# Nanobody side chains against a STAS domain

The target is a STAS domain-containing protein from Sulfitobacter.

Target sequence: MTCKIMLSDRLHSGKADDLIRLLAQKSGQDITIDGLKVLSVGARAAEILLRFQRFCLSSGHVFQIEASPDFVDDLRLMGMAEALLGGEQPL

Starting nanobody, numbered sequentially like the target: QVQLVESGGGLVQAGGSLRLSCAASRRNSGFPYMAWFRQAPGKEREFVAKILVFLDETTYGDSVKGRFTISRDNAEYLVYLQMDSLKPEDTAVYYCAAVKSGSDGYYAGDYDYWGQGTQVTVSS

Co-folded model of the target and the binder:
């Protein structure tokens, strides 16, 4: 069963704790992140998502992000678009 | 089906050190938090330390802060509790615990999986 997590429109450093709690609550299952309304993402939030992705994949779970164009653009500026948006299957 | 197994307990003199280990029976079990609790005779289980696995963020109970360190080994999927400056009041059965999802709490009732416990005895 895939769990869908809705992101807020602005993921700046002030949202990091809320993001961490939300992701931790949903761990141990297949995850789809709904980032279609995201207007901006900061470096800390992107790092949290990358670390959580690695955790999901190492646990044998799917991790995917449905990203808005603005979300994709911010991730590309940080060099994280391929890692986060490539959509890998559990090993 | 997940099993947690503690090891490393024993008898140690006050001021000494001991390191406990906790292994999950399934590697990469997906736990967001792992924790150590302890229970002295006649007392309720007491929170000792927890770690948020995907970020390695740690939290300690007041009675052990500065003396105990929780850590993990990514390659071996083990969680450790390094206990330094041990006191007789640290004598207890130490339990490893894990949350599958949900709470990041300080109470034993917030944890879903438990090990069998390992005895630590600190002599004066």
């Amino acid at each position: 069963m895939t769990c869908k997590i809705m992101l807020s429109d602005r993921l700046h450093s002030g949202k990091a704790d809320d993001l961490i709690r939300l992701l931790a609550q949903k761990s141990g299952q297949d995850i789809t992140i709904d980032g279609l309304k995201v207007l901006s993402v900061g470096a800390r939030a992107a790092e949290i998502l990358l670390r959580f992705q690695r955790f999901c994949l190492s646990s044998g779970h799917v991790f995917q992000i449905e990203a808005s164009p603005d979300f994709v653009d911010d991730l590309r500026l940080m060099g994280m678009a391929e890692a986060l948006l490539g959509g890998e299957q559990p090993l | 089906q997940v099993q947690l197994v503690e090891s490393g307990g024993g008898l140690v003199q006050a001021g000494g050190s001991l390191r406990l280990s906790c292994a999950a029976s399934r590697r990469n079990s997906g736990f967001p938090y792992m924790a150590w609790f302890r229970q002295a005779p006649g007392k309720e289980r007491e929170f000792v330390a927890k770690i948020l696995v995907f970020l390695d963020e740690t939290t300690y109970g007041d009675s052990v802060k500065g003396r105990f360190t929780i850590s993990r080994d990514n390659a071996e999927y083990l969680v450790y509790l390094q206990m330094d400056s041990l006191k007789p009041e640290d004598t207890a059965v130490y339990y490893c615990a894990a949350v599958k999802s949900g709470s990041d709490g300080y109470y034993a009732g917030d944890y879903d999986y438990w090990g069998q416990g390992t005895q630590v005895t600190v002599s004066s």

All structures and changes in binding described here are predicted by computation, not measured.

## CDR3 and CDR1

Round 1 puts tyrosine in place of the binder's Lys100, which, according to the prediction, makes it no better or worse at holding the target. The lysine only grazes target Ser27, and the ring merely extends that light touch to Ala24 and Gln25. Binder Tyr33 settles against target Ala24, but binder Asn28 loses its hydrogen bond to the backbone of target Ser58. The starting design remains the baseline.

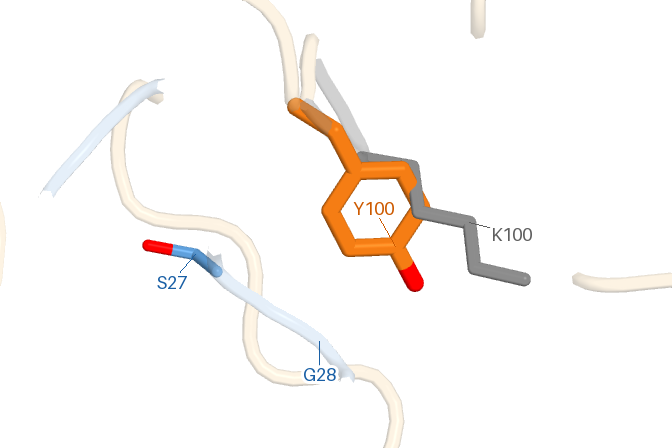
Tyrosine in place of Lys100 near target Ser27 and Gly28, with the old side chain gray, the new one orange and target residues blue. These views use one predicted model apiece and draw its polar contacts as dashes; some don't hold up in repeat predictions, and the text doesn't count them.

In round 2, a binder with arginine in place of both Asn28 and Lys100 is a stronger predicted hit than the baseline. Position 28 leaves target Ser58 and Ser59 to hydrogen-bond with His61 and the backbone of Gly60. Arg100 hydrogen-bonds to target Ser27, including its backbone, and binder Tyr33 rests against target Ala24. Arginine's reach and many donors plausibly outweigh a new close approach between binder Arg72 and the equally positive target Arg51. Neither substitution can be credited alone, and both are kept.

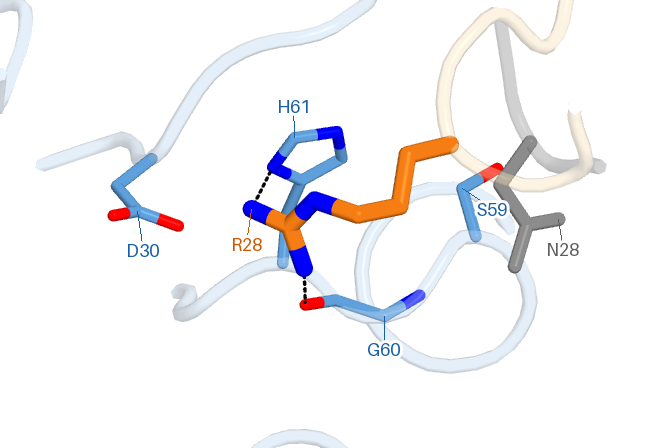
Arginine in place of Asn28 near target Ser59, Gly60 and His61, with the old binder laid onto the new pose.

## CDR2 and the target's helices

Round 3, with valine in place of Phe54 and methionine in place of Arg100, amounts to a large predicted setback. No reliable complex emerges, so only the old contacts can guide us. Phe54 lies against target Arg51, Phe52 and Phe55, and its backbone hydrogen-bonds to Arg51. Valine is probably too short to fill that space, while methionine cannot reproduce the arginine's side-chain hydrogen bonding to target Ser27. Both are discarded.

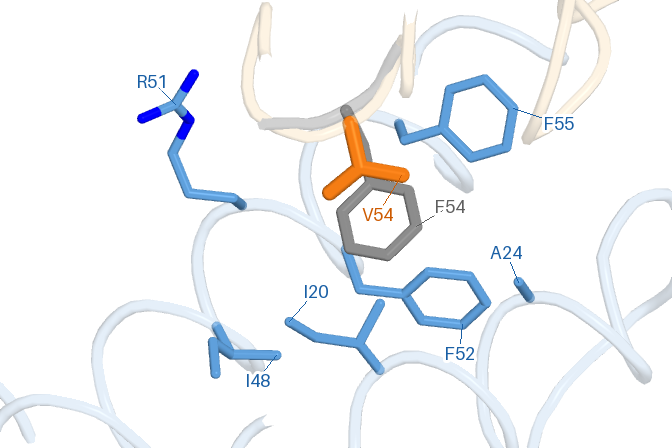
Valine in place of Phe54, laid onto the earlier pose near target Arg51, Phe52 and Phe55.

For round 4, isoleucine in place of Phe54 with lysine in place of Glu57, the computed binding call is a heavy loss. The binder cannot be placed with confidence. Isoleucine is hydrophobic but offers no flat ring, and lysine would set a positive charge where Glu57 forms a salt bridge with target Arg44. Either could be responsible, and the baseline stands.

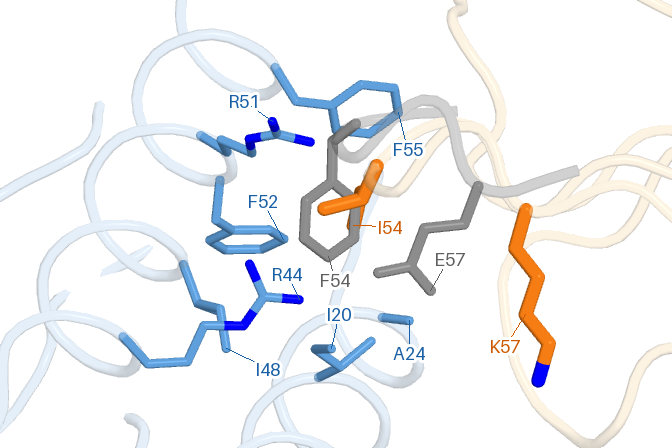
Isoleucine in place of Phe54 and lysine in place of Glu57, near target Arg44, Arg51, Phe52 and Phe55.

With lysine in place of Leu55 and valine in place of Asp56 in round 5, predicted binding is far weaker than for the baseline. In the baseline, Leu55 rests against target Ile20 and Arg51, and Asp56 forms a salt bridge with that arginine. The variant has no trustworthy pose, plausibly because it trades a hydrophobic contact for a repelling charge and removes the attracting one. Neither substitution is kept.

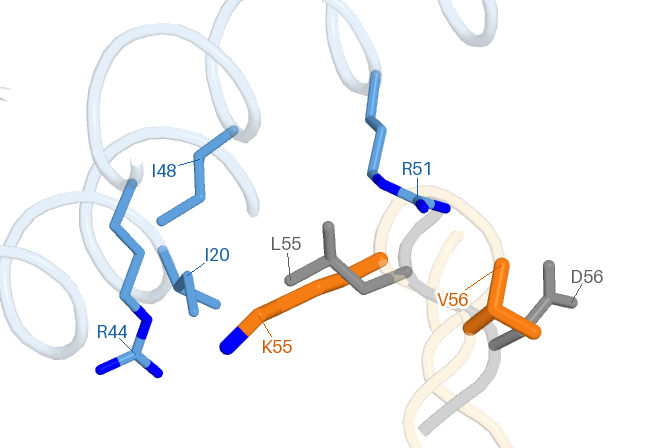
Lysine in place of Leu55 and valine in place of Asp56, near target Ile20, Ile48 and Arg51.

## Along CDR1

Round 6 tries proline in place of Arg28, and the prediction is a binder that holds the target less well. The hydrogen bonds to target Gly60 and His61 vanish, and proline finds no lasting contact. The pose shifts: binder Gly30 gains a backbone hydrogen bond to target Ser27, but Arg100 loses its bond to that residue's backbone and Tyr33 leaves target Ala24. Proline's rigid ring and missing backbone NH may distort the loop. Arg28 stays.

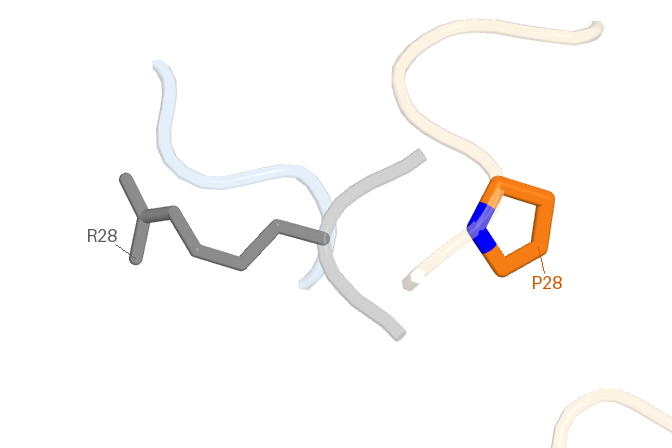
Proline in place of Arg28, with the old binder laid onto the new pose and no target residue close enough to draw.

In round 7, a binder with alanine in place of Tyr33 and lysine in place of Arg100 is a much weaker predicted hit than the baseline. No dependable pose is found. Alanine removes the ring that meets target Ala24, and lysine has fewer donors to offer target Ser27. Since the starting design also has Lys100, suspicion leans toward the lost ring, though this round cannot separate the two. Both are dropped.

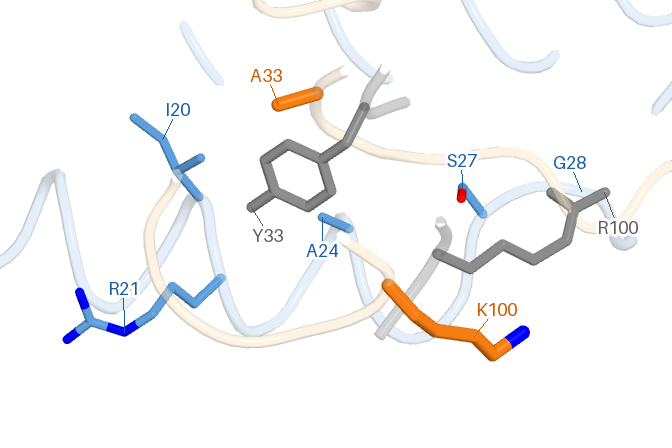
Alanine in place of Tyr33 and lysine in place of Arg100, near target Ala24 and Ser27.

The predicted verdict on round 8, valine in place of Pro32, is an improvement. Valine keeps proline's contacts with target Ala24 and Ser27 and also reaches Phe55. Binder Leu55 now meets target Ile48, while binder Arg100 adds a backbone hydrogen bond to target Ser27 and binder Ser101 nestles against it. Arg28 gives up its hydrogen bonds to target Gly60 and His61, so closer hydrophobic packing seems to be worth more than those bonds. Val32 joins the baseline.

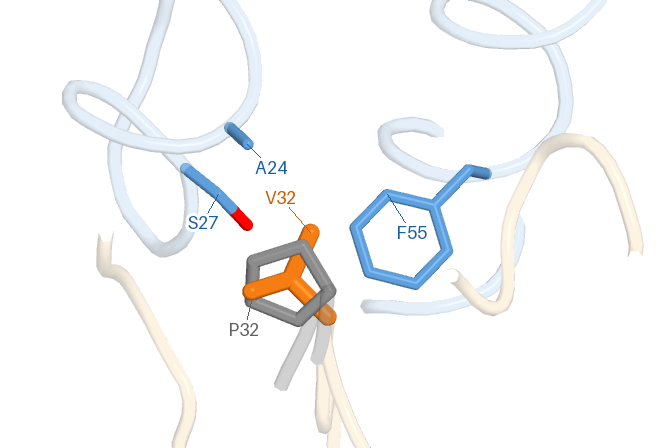
Valine in place of Pro32, beside target Ala24, Ser27 and Phe55.

## CDR3 and the neighbouring loops

For round 9, aspartate in place of Ser103, the computed call is no change in binding. The serine touches target Arg21, whereas the aspartate lies against target Gln25 and hydrogen-bonds to it. The new bond may only repay the cost of drawing a charged group away from water. Ser103 remains.

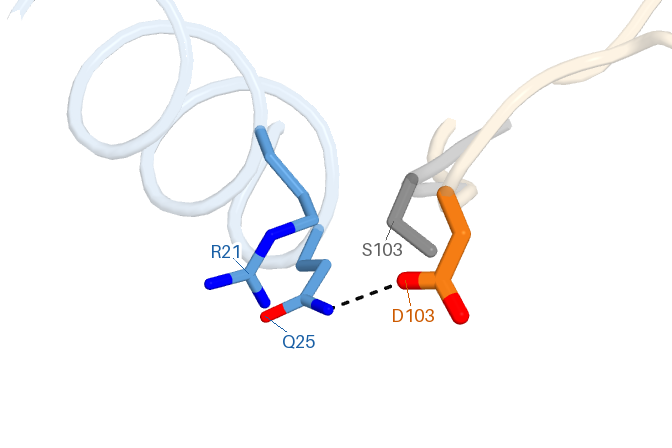
Aspartate in place of Ser103, near target Arg21 and Gln25.

With tryptophan in place of Phe54 and isoleucine in place of Ser101 in round 10, predicted binding is weaker than for the baseline. The larger ring keeps target Arg51, Phe52 and Phe55, adds Leu23 and Ile48, and hydrogen-bonds to Ser27. Ile101, however, only brushes target Ser27 and Gly28, where serine sat snugly against Ser27.

Binder Leu52 and Gly102 gain contacts, but Val32 loses target Ala24, Val53 loses target Phe55, and Arg100 loses its backbone bond to target Ser27. Binder Glu57 also nears the negative target Asp17. The added bulk appears to unsettle its neighbours, and neither substitution is kept.

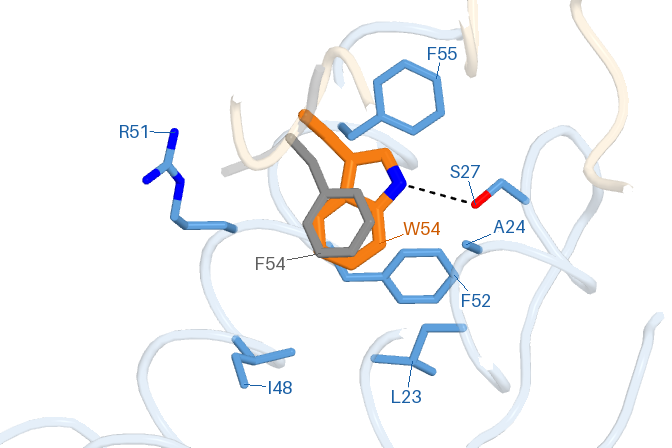
Tryptophan in place of Phe54, among target Leu23, Ser27, Ile48, Arg51, Phe52 and Phe55.

Round 11 brings phenylalanine in place of Tyr33 and arginine in place of Met34, which the prediction says make the binder better at holding the target. Either ring only skims target Ala24, and neither side chain at position 34 keeps a target contact. Binder Arg28 comes to rest against target Ser58, but the contacts do not really explain the gain. Both substitutions are carried forward.

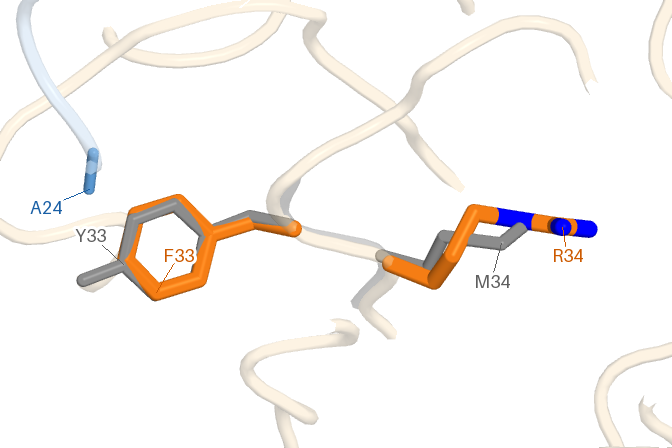
Phenylalanine in place of Tyr33 and arginine in place of Met34, with target Ala24.

In round 12, a binder with aspartate in place of Ser103 and methionine in place of Gly105 is a predicted hit comparable to the baseline. Ser103 now lies against target Gln25; aspartate adds a hydrogen bond there and touches target Arg21. Position 105 stays clear of the target with either residue. The baseline is unchanged.

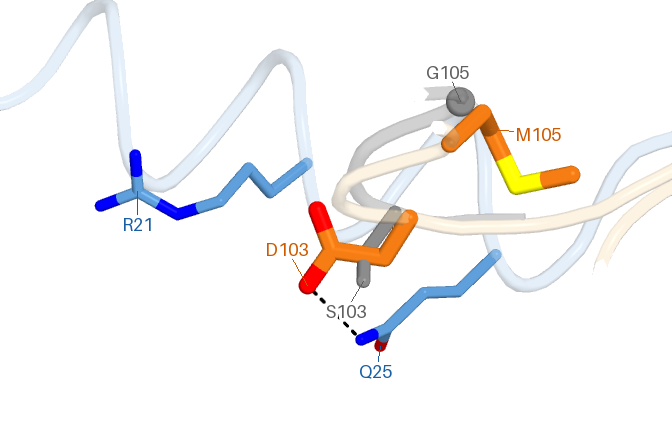
Aspartate in place of Ser103 and methionine in place of Gly105, with target Arg21 and Gln25.

## CDR2 and the rim of the site

Round 13, leucine in place of Phe54 with glutamine in place of Glu57, sums up as a severe predicted setback. Mild as these substitutions look, no credible complex results. Leucine removes the aromatic ring beside target Phe52 and Phe55, and glutamine removes the charge that pairs with target Arg44. Their effects cannot be separated, and both are rejected.

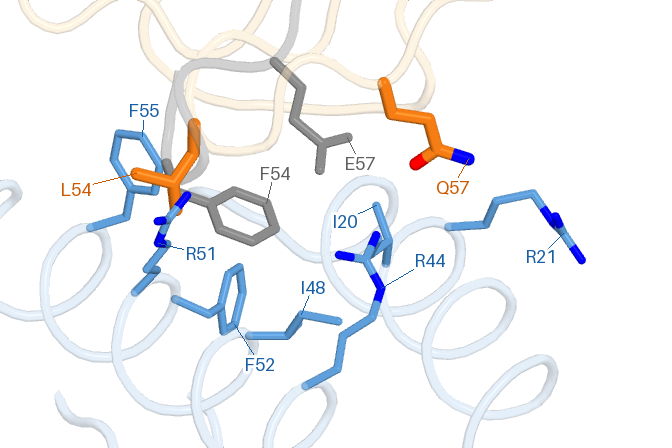
Leucine in place of Phe54 and glutamine in place of Glu57, near target Arg44, Arg51, Phe52 and Phe55.

Round 14 tests aspartate in place of Ser103 alone on the current baseline, and the predicted call is no change. Where serine simply touches target Gln25, aspartate hydrogen-bonds to it and forms a salt bridge with target Arg21. Binder Gly102 also bonds backbone to backbone with Gln25. Water probably competes well for these polar partners, leaving little net benefit. Ser103 stays.

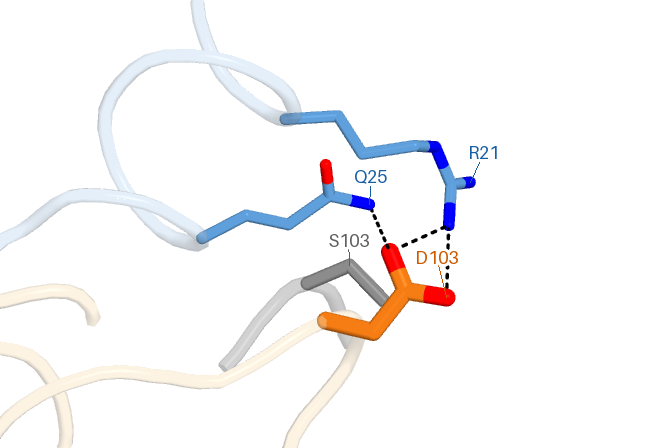
Aspartate in place of Ser103, with target Arg21 and Gln25.

With asparagine in place of Arg28 in round 15, predicted binding is about the same as for the baseline. Both residues lean on target Ser58. This return to the starting residue suggests that arginine's length and charge are dispensable in the present design, although the baseline retains it.

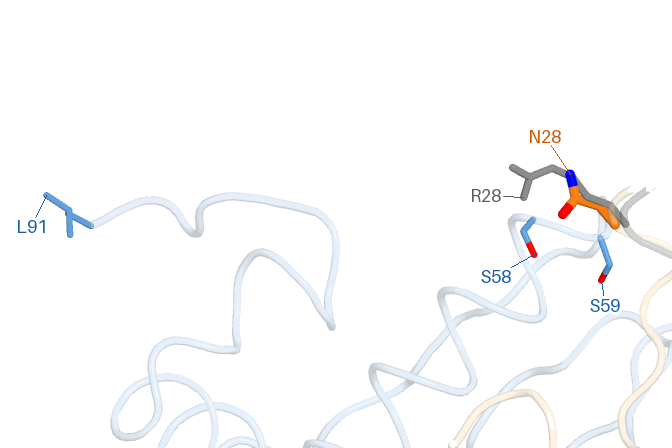
Asparagine in place of Arg28, near target Ser58, Ser59 and Leu91.

Round 16 puts phenylalanine in place of Leu52 and threonine in place of Leu55, and the binder is predicted to hold the target far less well. Its placement becomes uncertain. Leu52 only grazes target Ile20 and Ala24, while Leu55 fits against target Ile20, Ile48 and Arg51. A ring at 52 might crowd the loop, and the shorter, polar threonine would probably cover the isoleucines poorly. Neither is adopted.

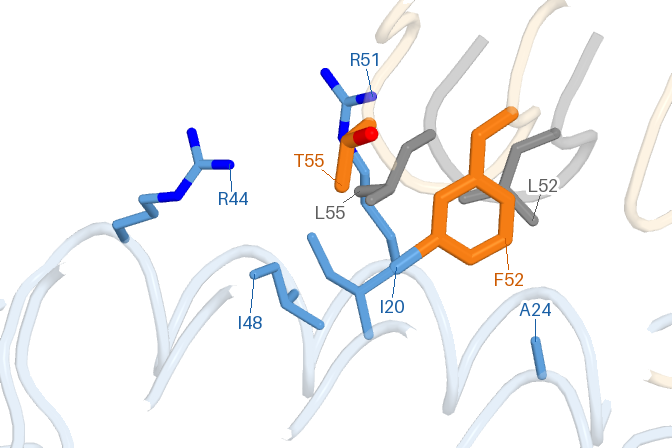
Phenylalanine in place of Leu52 and threonine in place of Leu55, near target Ile20, Ala24, Ile48 and Arg51.

## What this target wants from a binder

The best design is the baseline from round 11, carrying Arg28, Val32, Phe33, Arg34 and Arg100. It has a confidently modelled interface and is predicted to bind far better than the starting nanobody.

Final sequence: QVQLVESGGGLVQAGGSLRLSCAASRRRSGFVFRAWFRQAPGKEREFVAKILVFLDETTYGDSVKGRFTISRDNAEYLVYLQMDSLKPEDTAVYYCAAVRSGSDGYYAGDYDYWGQGTQVTVSS

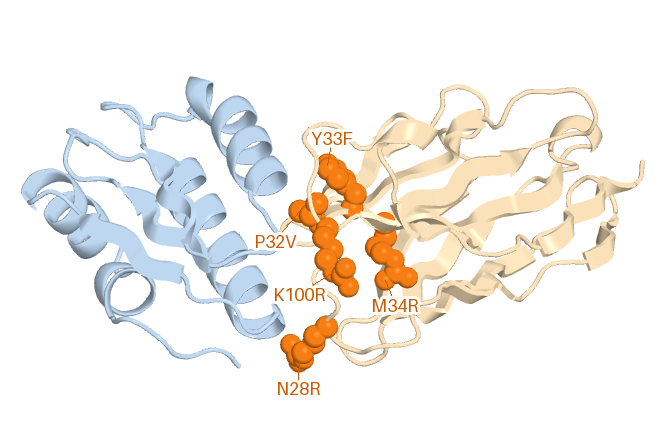
The whole final complex, with the target pale blue, the binder pale orange and side chains that differ from the start as orange spheres.

The predictions favor a hydrophobic CDR2 with acidic neighbours. Binder Val53 meets target Phe55, Phe54 fits against target Arg51, Phe52 and Phe55, and Leu55 covers target Ile20 and Ile48. Binder Asp56 and Glu57 pair with target Arg51 and Arg44, respectively. Every variant altering this loop is predicted to bind worse, though each carries two substitutions, so the need for any single residue is an inference.

In CDR1, the predictions favor valine at 32, bridging target Ala24, Ser27 and Phe55, and the Phe33 and Arg34 pair, for reasons the contacts leave open. Position 28 accepts arginine or asparagine. In CDR3, the favored design has Arg100 and the small Ser101 at target Ser27, with the Gly102 backbone bonded to that of target Ala24. Serine and aspartate serve about equally at 103.

The predictions argue against proline at 28 and, less directly, against losing the ring at 33, changing ring size or aromatic character at 54, putting polar residues at 55, or removing the negative charges at 56 and 57. Extra contacts are not enough: the favored side chains fit the target's hydrophobic patch without displacing their neighbours.